# A nanobody against holo-[acyl-carrier-protein] synthase

This site posed a problem of mixed chemistry. Its helices presented hydrophobic side chains among lysines and arginines, with acidic groups and a glycine-rich loop nearby, so a binder had to cover nonpolar surface while accommodating charges of both signs. The target was holo-[acyl-carrier-protein] synthase from Nevskiaceae, possibly a single domain of it, and the binder was a 113-residue nanobody.

Target sequence: MIWGIGVDILRQERIQKVWDRHGEKFADKILGDAERAEFALNQKPVRYLAMAFAAKEAFSKALGTGFRDELGFRDAGVVREANGRPVLIYSPVLKALLSSKGISGGHVSLSDEGGMICAMVVLETAS

Starting nanobody: EVQLVESGGGVVQPGGSLRLSCVASRISDFGFGMAWYRQTPGNQRDWLATITYSGSTYYADSVKGRFTVSRDNAKNTVYLQMNSLRPEDTALYYCRDLIFDYWGQGTLVTVSS

Predicted structure:
């Protein structure tokens, strides 16, 4: 069953501005370790960051909690499988929180066109 | 380098209202996520509300229905509208940037008869 759904739409230009001002500091603040490994090899850093940020926002909407002390931007992430498919990843703390709410998994899809990023997250219940 | 400045605190009677403002020094740092916290002496800061870049809002149970967070991107400002104030709302109120973890210096709210 569907637990929750979140969608986020984001102009890449908005991330470009924060990148121009803060550079790697912005990436350090929003990316977890696995995402940073992918980011380090990515040829389009601003696009990568925009997709990551949009996915994290969509996730927080699907969960209904927003980000705060116990749930930060680094706790939810998106990485790619060998075939390029995006998959959600979770910190240990977030994984425990999801389990406590009966959330068994999630799905993410990303698309971009003309500098606009769209991210969608669907969270599933255990049964 | 980025500075957040809270204002609008003061003394108010129980049942009264106040509107707090948080102004950010740089436009590019504003708008990705801002939160309001409060602190009483001897205690840790308590989360009250979050407003995201997309305008989604989230509230602690203790203030839901009484407090409203909003933003004006043209003014680099986030607001906290506080209604039906109670003596236990007396605290130093802070805004926080959720991406870069910048904090303001706080604005004092006192609710007393």
């Amino acid at each position: 069953m569907i637990w929750g759904i979140g969608v986020d739409i984001l102009r890449q230009e908005r991330i470009q501005k924060v990148w121009d001002r803060h550079g790697e500091k912005f990436a350090d603040k929003i990316l977890g370790d696995a995402e940073r490994a992918e980011f380090a090899l990515n040829q389009k850093p601003v696009r990568y960051l925009a997709m990551a940020f949009a996915a994290k926002e969509a996730f927080s909407k699907a969960l209904g909690t927003g980000f705060r002390d116990e749930l930060g931007f680094r706790d939810a992430g998106v990485v790619r499988e060998a075939n390029g498919r995006p998959v959600l990843i979770y910190s240990p703390v977030l994984k425990a929180l999801l389990s406590s709410k009966g959330i068994s998994g999630g799905h993410v899809s990303l698309s971009d066109e003309g500098g606009m990023i769209c991210a969608m997250v669907v969270l599933e219940t255990a049964s | 380098e980025v500075q957040l400045v809270e204002s609008g605190g003061g003394v108010v009677q129980p049942g009264g209202s106040l509107r707090l403002s948080c102004v950010a020094s740089r436009i590019s740092d504003f708008g990705f996520g801002m939160a309001w916290y409060r602190q009483t002496p001897g205690n840790q800061r308590d989360w009250l509300a979050t407003i995201t870049y997309s305008g989604s809002t989230y509230y602690a149970d203790s203030v839901k229905g009484r407090f409203t967070v909003s933003r004006d991107n043209a003014k680099n400002t986030v607001y906290l509208q506080m209604n039906s104030l109670r003596p236990e709302d007396t605290a130093l109120y802070y805004c926080r940037d959720l991406i870069f973890d910048y904090w303001g210096q706080g604005t004092l709210v006192t609710v007393s008869s």

All structures and changes in binding were computed, and none was checked by experiment. Numbering runs sequentially along each chain, without an antibody scheme. Each round mutated the baseline, meaning the best nanobody so far, and was compared with it.

## CDR3 and the flanking loops

In round 1, the call for p.Ile99Met was that predicted binding went down. In CDR3, Ile99 had rested against the target's Phe26, Ile30 and Phe73. Methionine kept all three and also reached Phe53, so the contacts did not explain the decline, although ordering a more flexible side chain may have carried a cost.

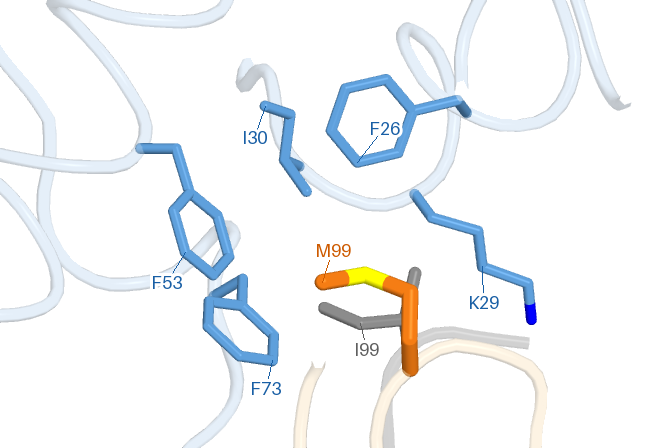
p.Ile99Met beside target Phe26, Ile30, Phe53 and Phe73, with the old side chain gray, the new one orange and target residues blue. Each close-up shows one of several predicted models, with close polar atoms joined by dashes; the discussion ignores those that don't recur across predictions.

Once p.Ser28Thr, p.Tyr58Lys, p.Phe100Trp and p.Tyr102Trp were made in round 2, the nanobody was predicted to grip far more loosely. Ser28 had hydrogen-bonded to target Arg21, Tyr58 had covered the target's Gly64–Gly66 loop, and Phe100 had nestled among its Val18, His22, Lys25, Phe26 and Lys29. Tyr102 had been peripheral. The variant could not be placed reliably, leaving the cause unresolved.

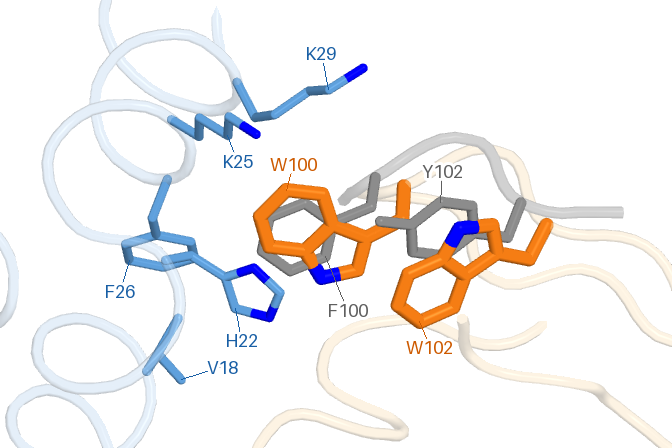
p.Phe100Trp and p.Tyr102Trp near target Val18, His22, Lys25, Phe26 and Lys29.

Round 3, p.Asp29Tyr with p.Ser54Glu, produced roughly equivalent predicted binding. CDR1 lost the hydrogen bond from Asp29 to target His22. In CDR2, Glu54 turned a hydrogen bond with target Lys61 into a salt bridge but approached the target's acidic Asp8 and Glu57. Gains and losses may have cancelled, and the baseline stood.

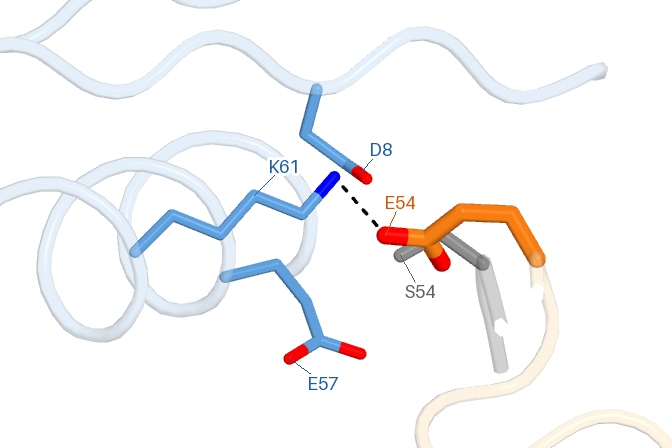
p.Ser54Glu among target Asp8, Glu57 and Lys61.

Round 4's p.Ser56Glu and p.Phe100Asp were judged likely to be detrimental to binding. Glu56 leaned on target Lys61, while the binder's Ser54 lost its bond to that lysine. Asp100 gave up the phenylalanine's broad packing and only grazed target Lys29. Despite the neighbouring lysines, a small carboxylate was probably a poor substitute for the ring.

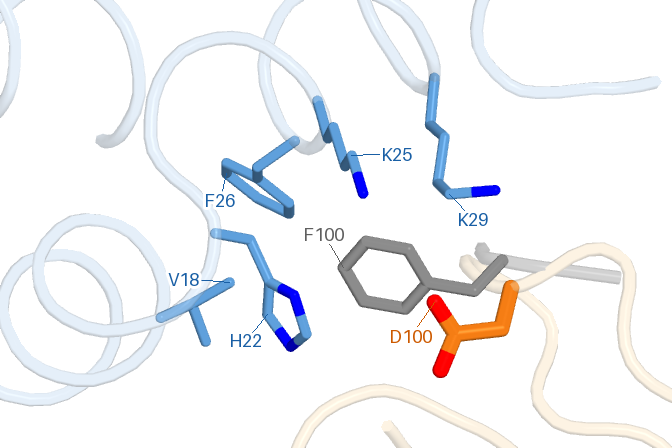
p.Phe100Asp with target Val18, His22, Lys25, Phe26 and Lys29.

## Along the target's glycine-rich loop

Following p.Tyr58Leu and p.Leu98Trp in round 5, the target was expected to be bound far worse. Leu58 touched only Thr65 of the target loop that tyrosine had spanned. Glycines leave backbone exposed, which suits a flat ring. Trp98 gained packing with target Arg68 and Asp69, but the binder's Tyr37 stopped packing against Asp69, and its Thr50 lost a hydrogen bond to the target's Phe67 backbone.

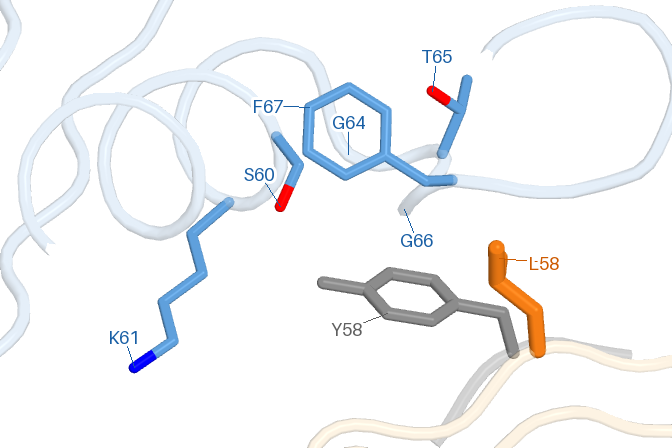
p.Tyr58Leu over target Gly64, Thr65, Gly66 and Phe67.

For round 6, combining p.Ser28Leu, p.Thr50Lys, p.Phe100Leu and p.Tyr102Lys, the prediction was that binding fell sharply. Leu28 merely packed against target Arg21, and Lys50 scarcely reached target Phe67, so both hydrogen bonds were gone. Leu100 retained only target His22, and Lys102 found no steady partner. The losses could not be ranked.

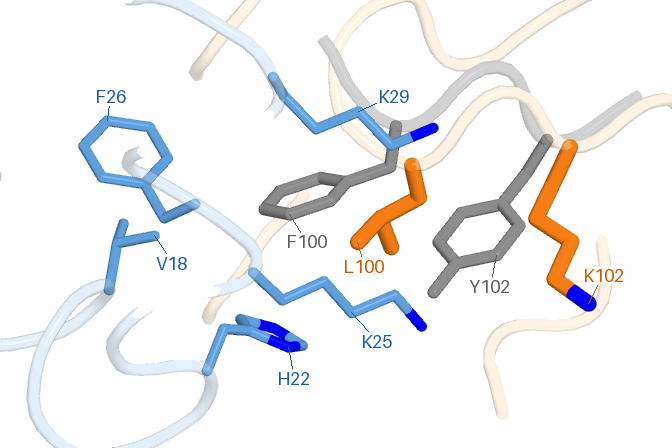
p.Phe100Leu and p.Tyr102Lys near target Val18, His22, Lys25, Phe26 and Lys29.

With p.Asp29Ser and p.Leu98Ala in round 7, the modelled grip loosened. Ser29 lost the bond to target His22 and only brushed Val18, while Ala98 gave up slight contacts with target Phe67 and Phe73. The binder's Thr50 again lost its bond, hinting that Leu98 helped support that part of the interface.

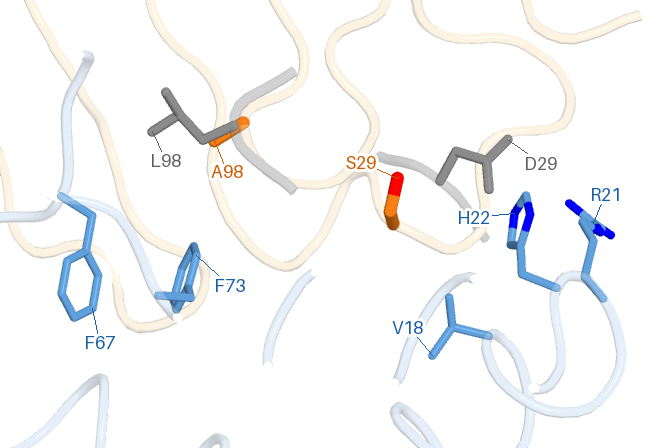
p.Asp29Ser and p.Leu98Ala with target Val18, His22, Phe67 and Phe73.

## The target's strand and neighbouring helices

In round 8, p.Tyr53His produced tighter predicted binding and became the baseline. This CDR2 tyrosine had bonded to the target's Ile9 backbone and packed against Leu10, Arg14, Phe53 and Glu57. Histidine kept most of that packing and instead hydrogen-bonded to target Asp8 and Arg14. Its compact ring can both donate and accept, which plausibly suited these oppositely charged partners. The gain came even though the binder's Asp101 lost its salt bridge to target Lys29.

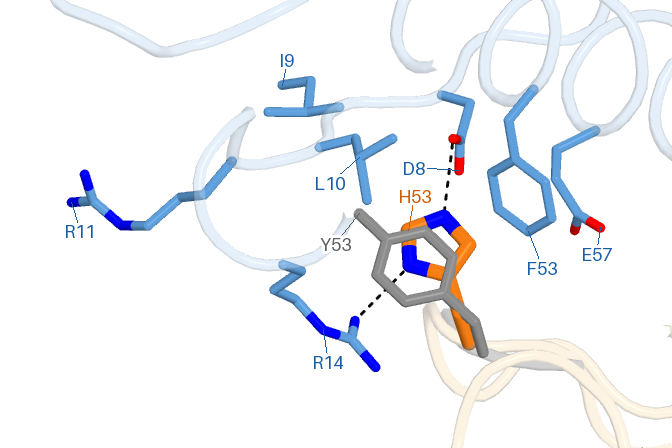
p.Tyr53His among target Asp8, Ile9, Leu10, Arg14, Phe53 and Glu57.

Round 9's p.Phe32Pro and p.Phe100Met were predicted to be strongly detrimental. In CDR1, Phe32 had covered target Arg14, Ile15, Val18 and Phe53, whereas proline reached only Phe53. Met100 kept its predecessor's partners except Val18. Both positions thus left that target valine, and proline may also have distorted CDR1, where Asp29 lost its hydrogen bond.

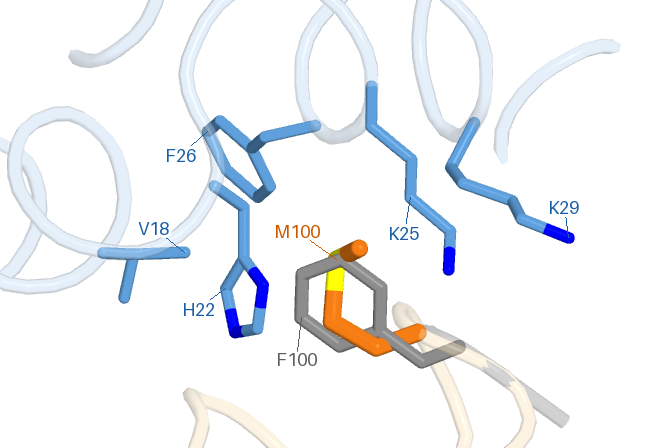
p.Phe100Met against target Val18, His22, Lys25, Phe26 and Lys29.

Following p.Ile27Phe, p.Tyr58Trp, p.Phe100Met and p.Asp101Tyr in round 10, the target was expected to be bound much worse. Ile27 and Asp101 had made only glancing contacts, while Tyr58 and Phe100 had packed broadly. No trustworthy binding geometry emerged, so the new side chains could not be assessed individually.

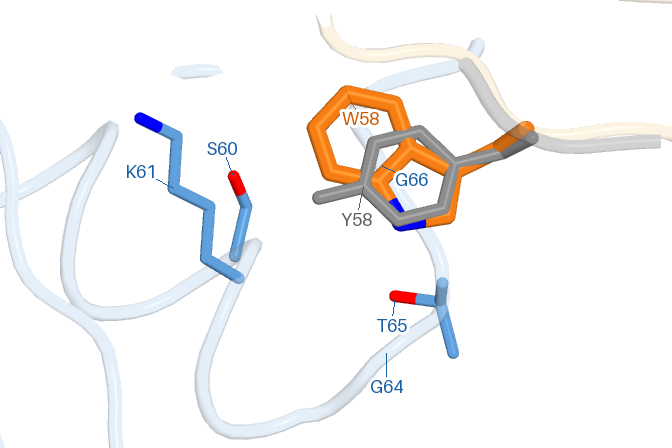
p.Tyr58Trp near target Ser60, Lys61, Gly64, Thr65 and Gly66.

The computed call for round 11, p.Phe100Trp with p.Asp101Phe, was that binding stayed about flat. Trp100 preserved all the phenylalanine's partners, and Phe101 only skimmed target Lys29 and Asp69. A few contacts shifted elsewhere, including loss of the binder's Tyr37 hydrogen bond to Asp69. A larger aromatic seemed tolerable at position 100, but the baseline was retained.

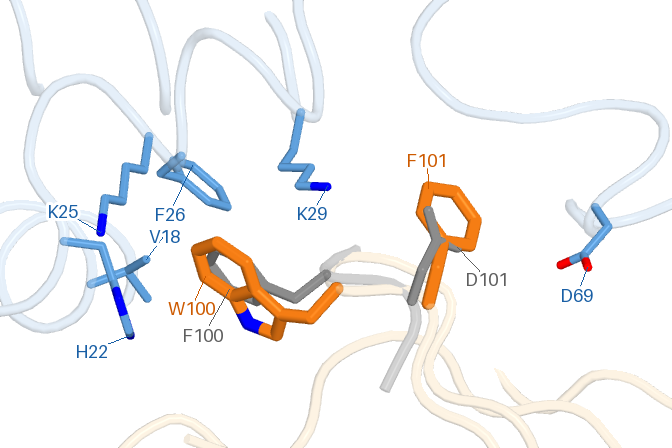
p.Phe100Trp and p.Asp101Phe with target Val18, His22, Lys25, Phe26, Lys29 and Asp69.

Once p.Asp29Glu and p.Ile99Arg were made in round 12, the predicted grip was far looser. Asp29 had contacted target Val18 and His22, and Ile99 had sat among the target's Phe26, Ile30, Phe53 and Phe73. Burying arginine there would presumably be costly, but this remained conjecture because the variant had no dependable pose.

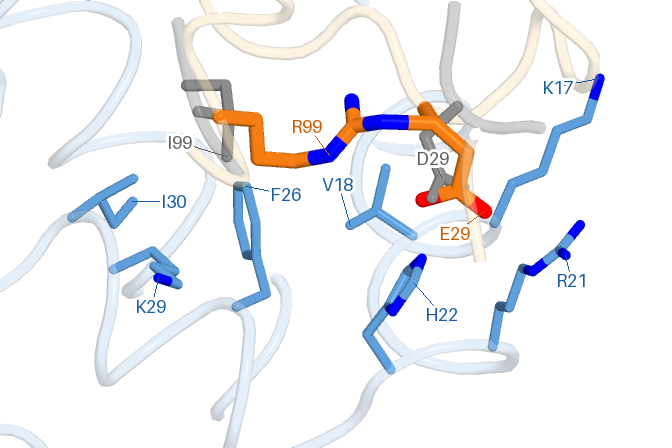
p.Ile99Arg and p.Asp29Glu, overlaid on the earlier design's pose, near target Val18, His22, Phe26 and Ile30.

## CDR1, CDR2 and the charged surface

Round 13 combined p.Asp29Asn, p.Phe30Asp, p.Ser54Asp and p.Ser56Thr, producing tighter predicted binding, and all four were carried forward. Phe30 had hardly touched target Arg14, whereas Asp30 bonded to it through backbone and formed a salt bridge with target Arg21. Asp54 upgraded the hydrogen bond with target Lys61 to a salt bridge, near Asp8 but without the approach to Glu57 seen for glutamate. Asn29 lost its predecessor's contacts, and Thr56 stayed marginal. The new ion pairs were a plausible explanation, though neither was tested alone.

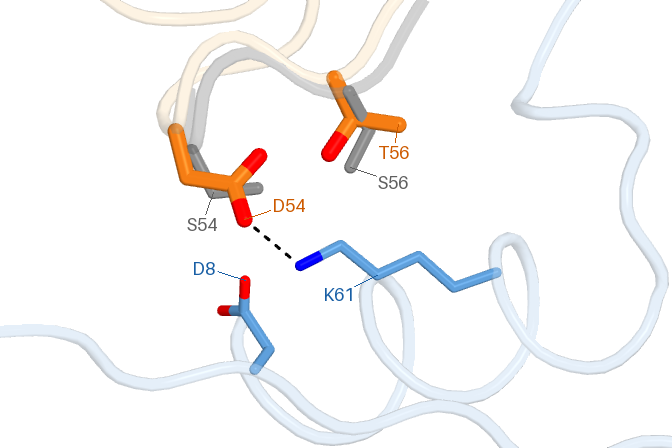
p.Ser54Asp and p.Ser56Thr near target Asp8 and Lys61.

Round 14's p.Thr52Arg and p.Asp101Leu were rated as likely to harm binding severely. Where threonine had only grazed target Glu57, Arg52 formed a salt bridge with it, bonded to Ser60 and lay against Lys61. Leu101 had no steady contact. However, CDR1 lost several interactions with target Arg21, including the Asp30 salt bridge, so attractive local contacts may have come at the expense of the overall fit.

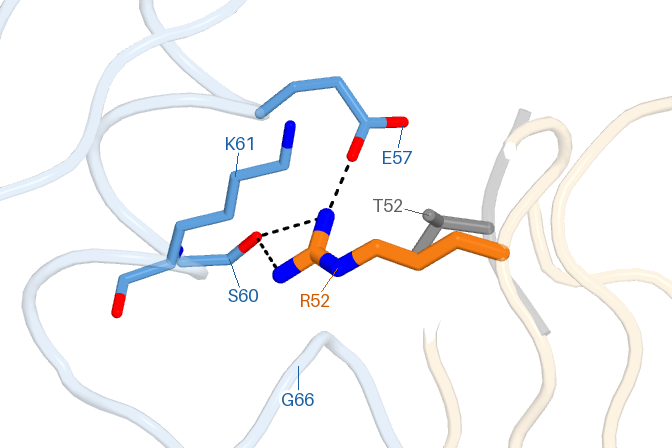
p.Thr52Arg among target Glu57, Ser60, Lys61 and Gly66.

Following p.Gly31Ile and p.Gly33Asp in round 15, the target was predicted to be bound better, and this pair entered the baseline. Ile31 kept the glycine's backbone bond to target Arg14. Asp33 added packing against target Phe73, though close to the like charge of Glu57. CDR1 rearranged, with Asn29 settling against target Lys17 and Val18, and Arg26 replacing Ser28 in a backbone bond to target Arg21. Removing two glycines may have stiffened the loop, since the contacts alone gave no clear explanation.

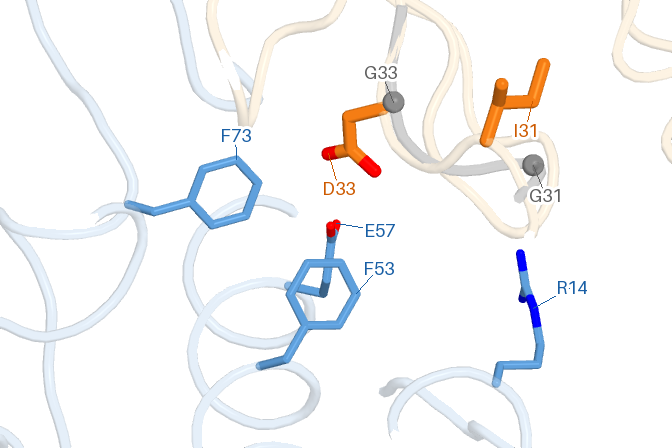
p.Gly33Asp and p.Gly31Ile with target Arg14, Phe53, Glu57 and Phe73.

For p.Phe32Lys with p.Arg96Glu in round 16, the call was that predicted binding went down. Lys32 abandoned the packing against target Arg14, Ile15 and Phe53, although the binder's Ile31 took over part of it. Glu96 lost the arginine's salt bridge to target Asp69, and the framework's Tyr37 lost its hydrogen bond there too. Either mutation could have been responsible.

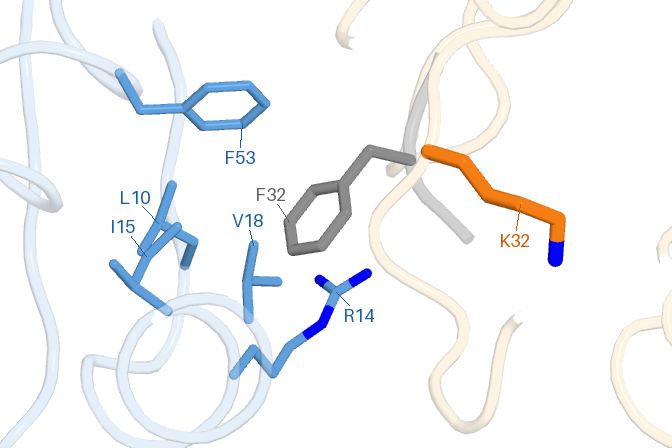
p.Phe32Lys near target Leu10, Arg14, Ile15, Val18 and Phe53.

Once p.Phe32Tyr, p.Thr56Ser, p.Tyr58Asp and p.Ile99Met were made in round 17, the nanobody was expected to grip far more loosely. Apart from marginal Thr56, each replaced residue had provided substantial packing, and methionine at 99 had already fared worse alone. The modelled complex was too uncertain to apportion the damage.

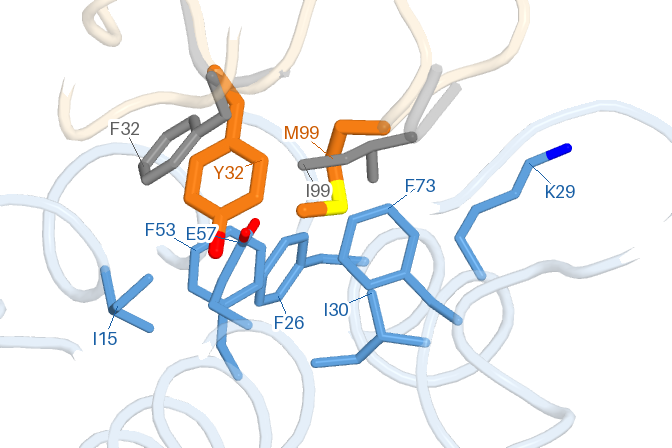
p.Ile99Met and p.Phe32Tyr, overlaid on the earlier design's pose, near target Ile15, Phe26, Phe53 and Phe73.

## What this target wants from a binder

The best design was the one from round 15, carrying p.Asp29Asn, p.Phe30Asp, p.Gly31Ile, p.Gly33Asp, p.Tyr53His, p.Ser54Asp and p.Ser56Thr. It had a confidently modelled interface and far better predicted binding than the start.

Final nanobody: EVQLVESGGGVVQPGGSLRLSCVASRISNDIFDMAWYRQTPGNQRDWLATITHDGTTYYADSVKGRFTVSRDNAKNTVYLQMNSLRPEDTALYYCRDLIFDYWGQGTLVTVSS

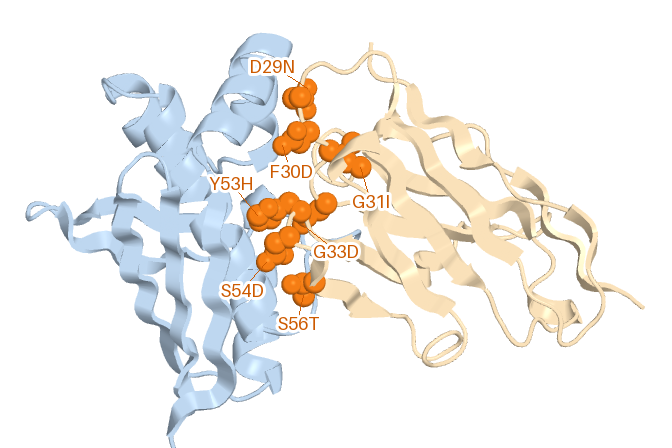
The final complex, with the target pale blue, the binder pale orange and side chains differing from the start as orange spheres.

The predictions favored a hydrophobic core on the binder: Phe32 against target Ile15 and Phe53, Ile99 among the target's phenylalanines, and a large aromatic at 100 between target Val18 and Lys29. Tyr58 covered the glycine-rich loop, while the binder's Tyr37 and Arg96 held target Asp69. Around this core, they favored compact polar residues: His53 bonding to target Asp8 and Arg14, Asp54 facing Lys61, and Asp30, which finally paired with Arg14. Replacing both CDR1 glycines also helped in the models. Only the preferences for His53 over tyrosine and Ile99 over methionine rested on single mutations.

The predictions argued against variants that put charge or smaller side chains at binder positions 32, 99 or 100, replaced Tyr58, reversed the charge at 96, or introduced long basic residues at 50 or 52. They favored adding polar contacts while preserving the existing packing.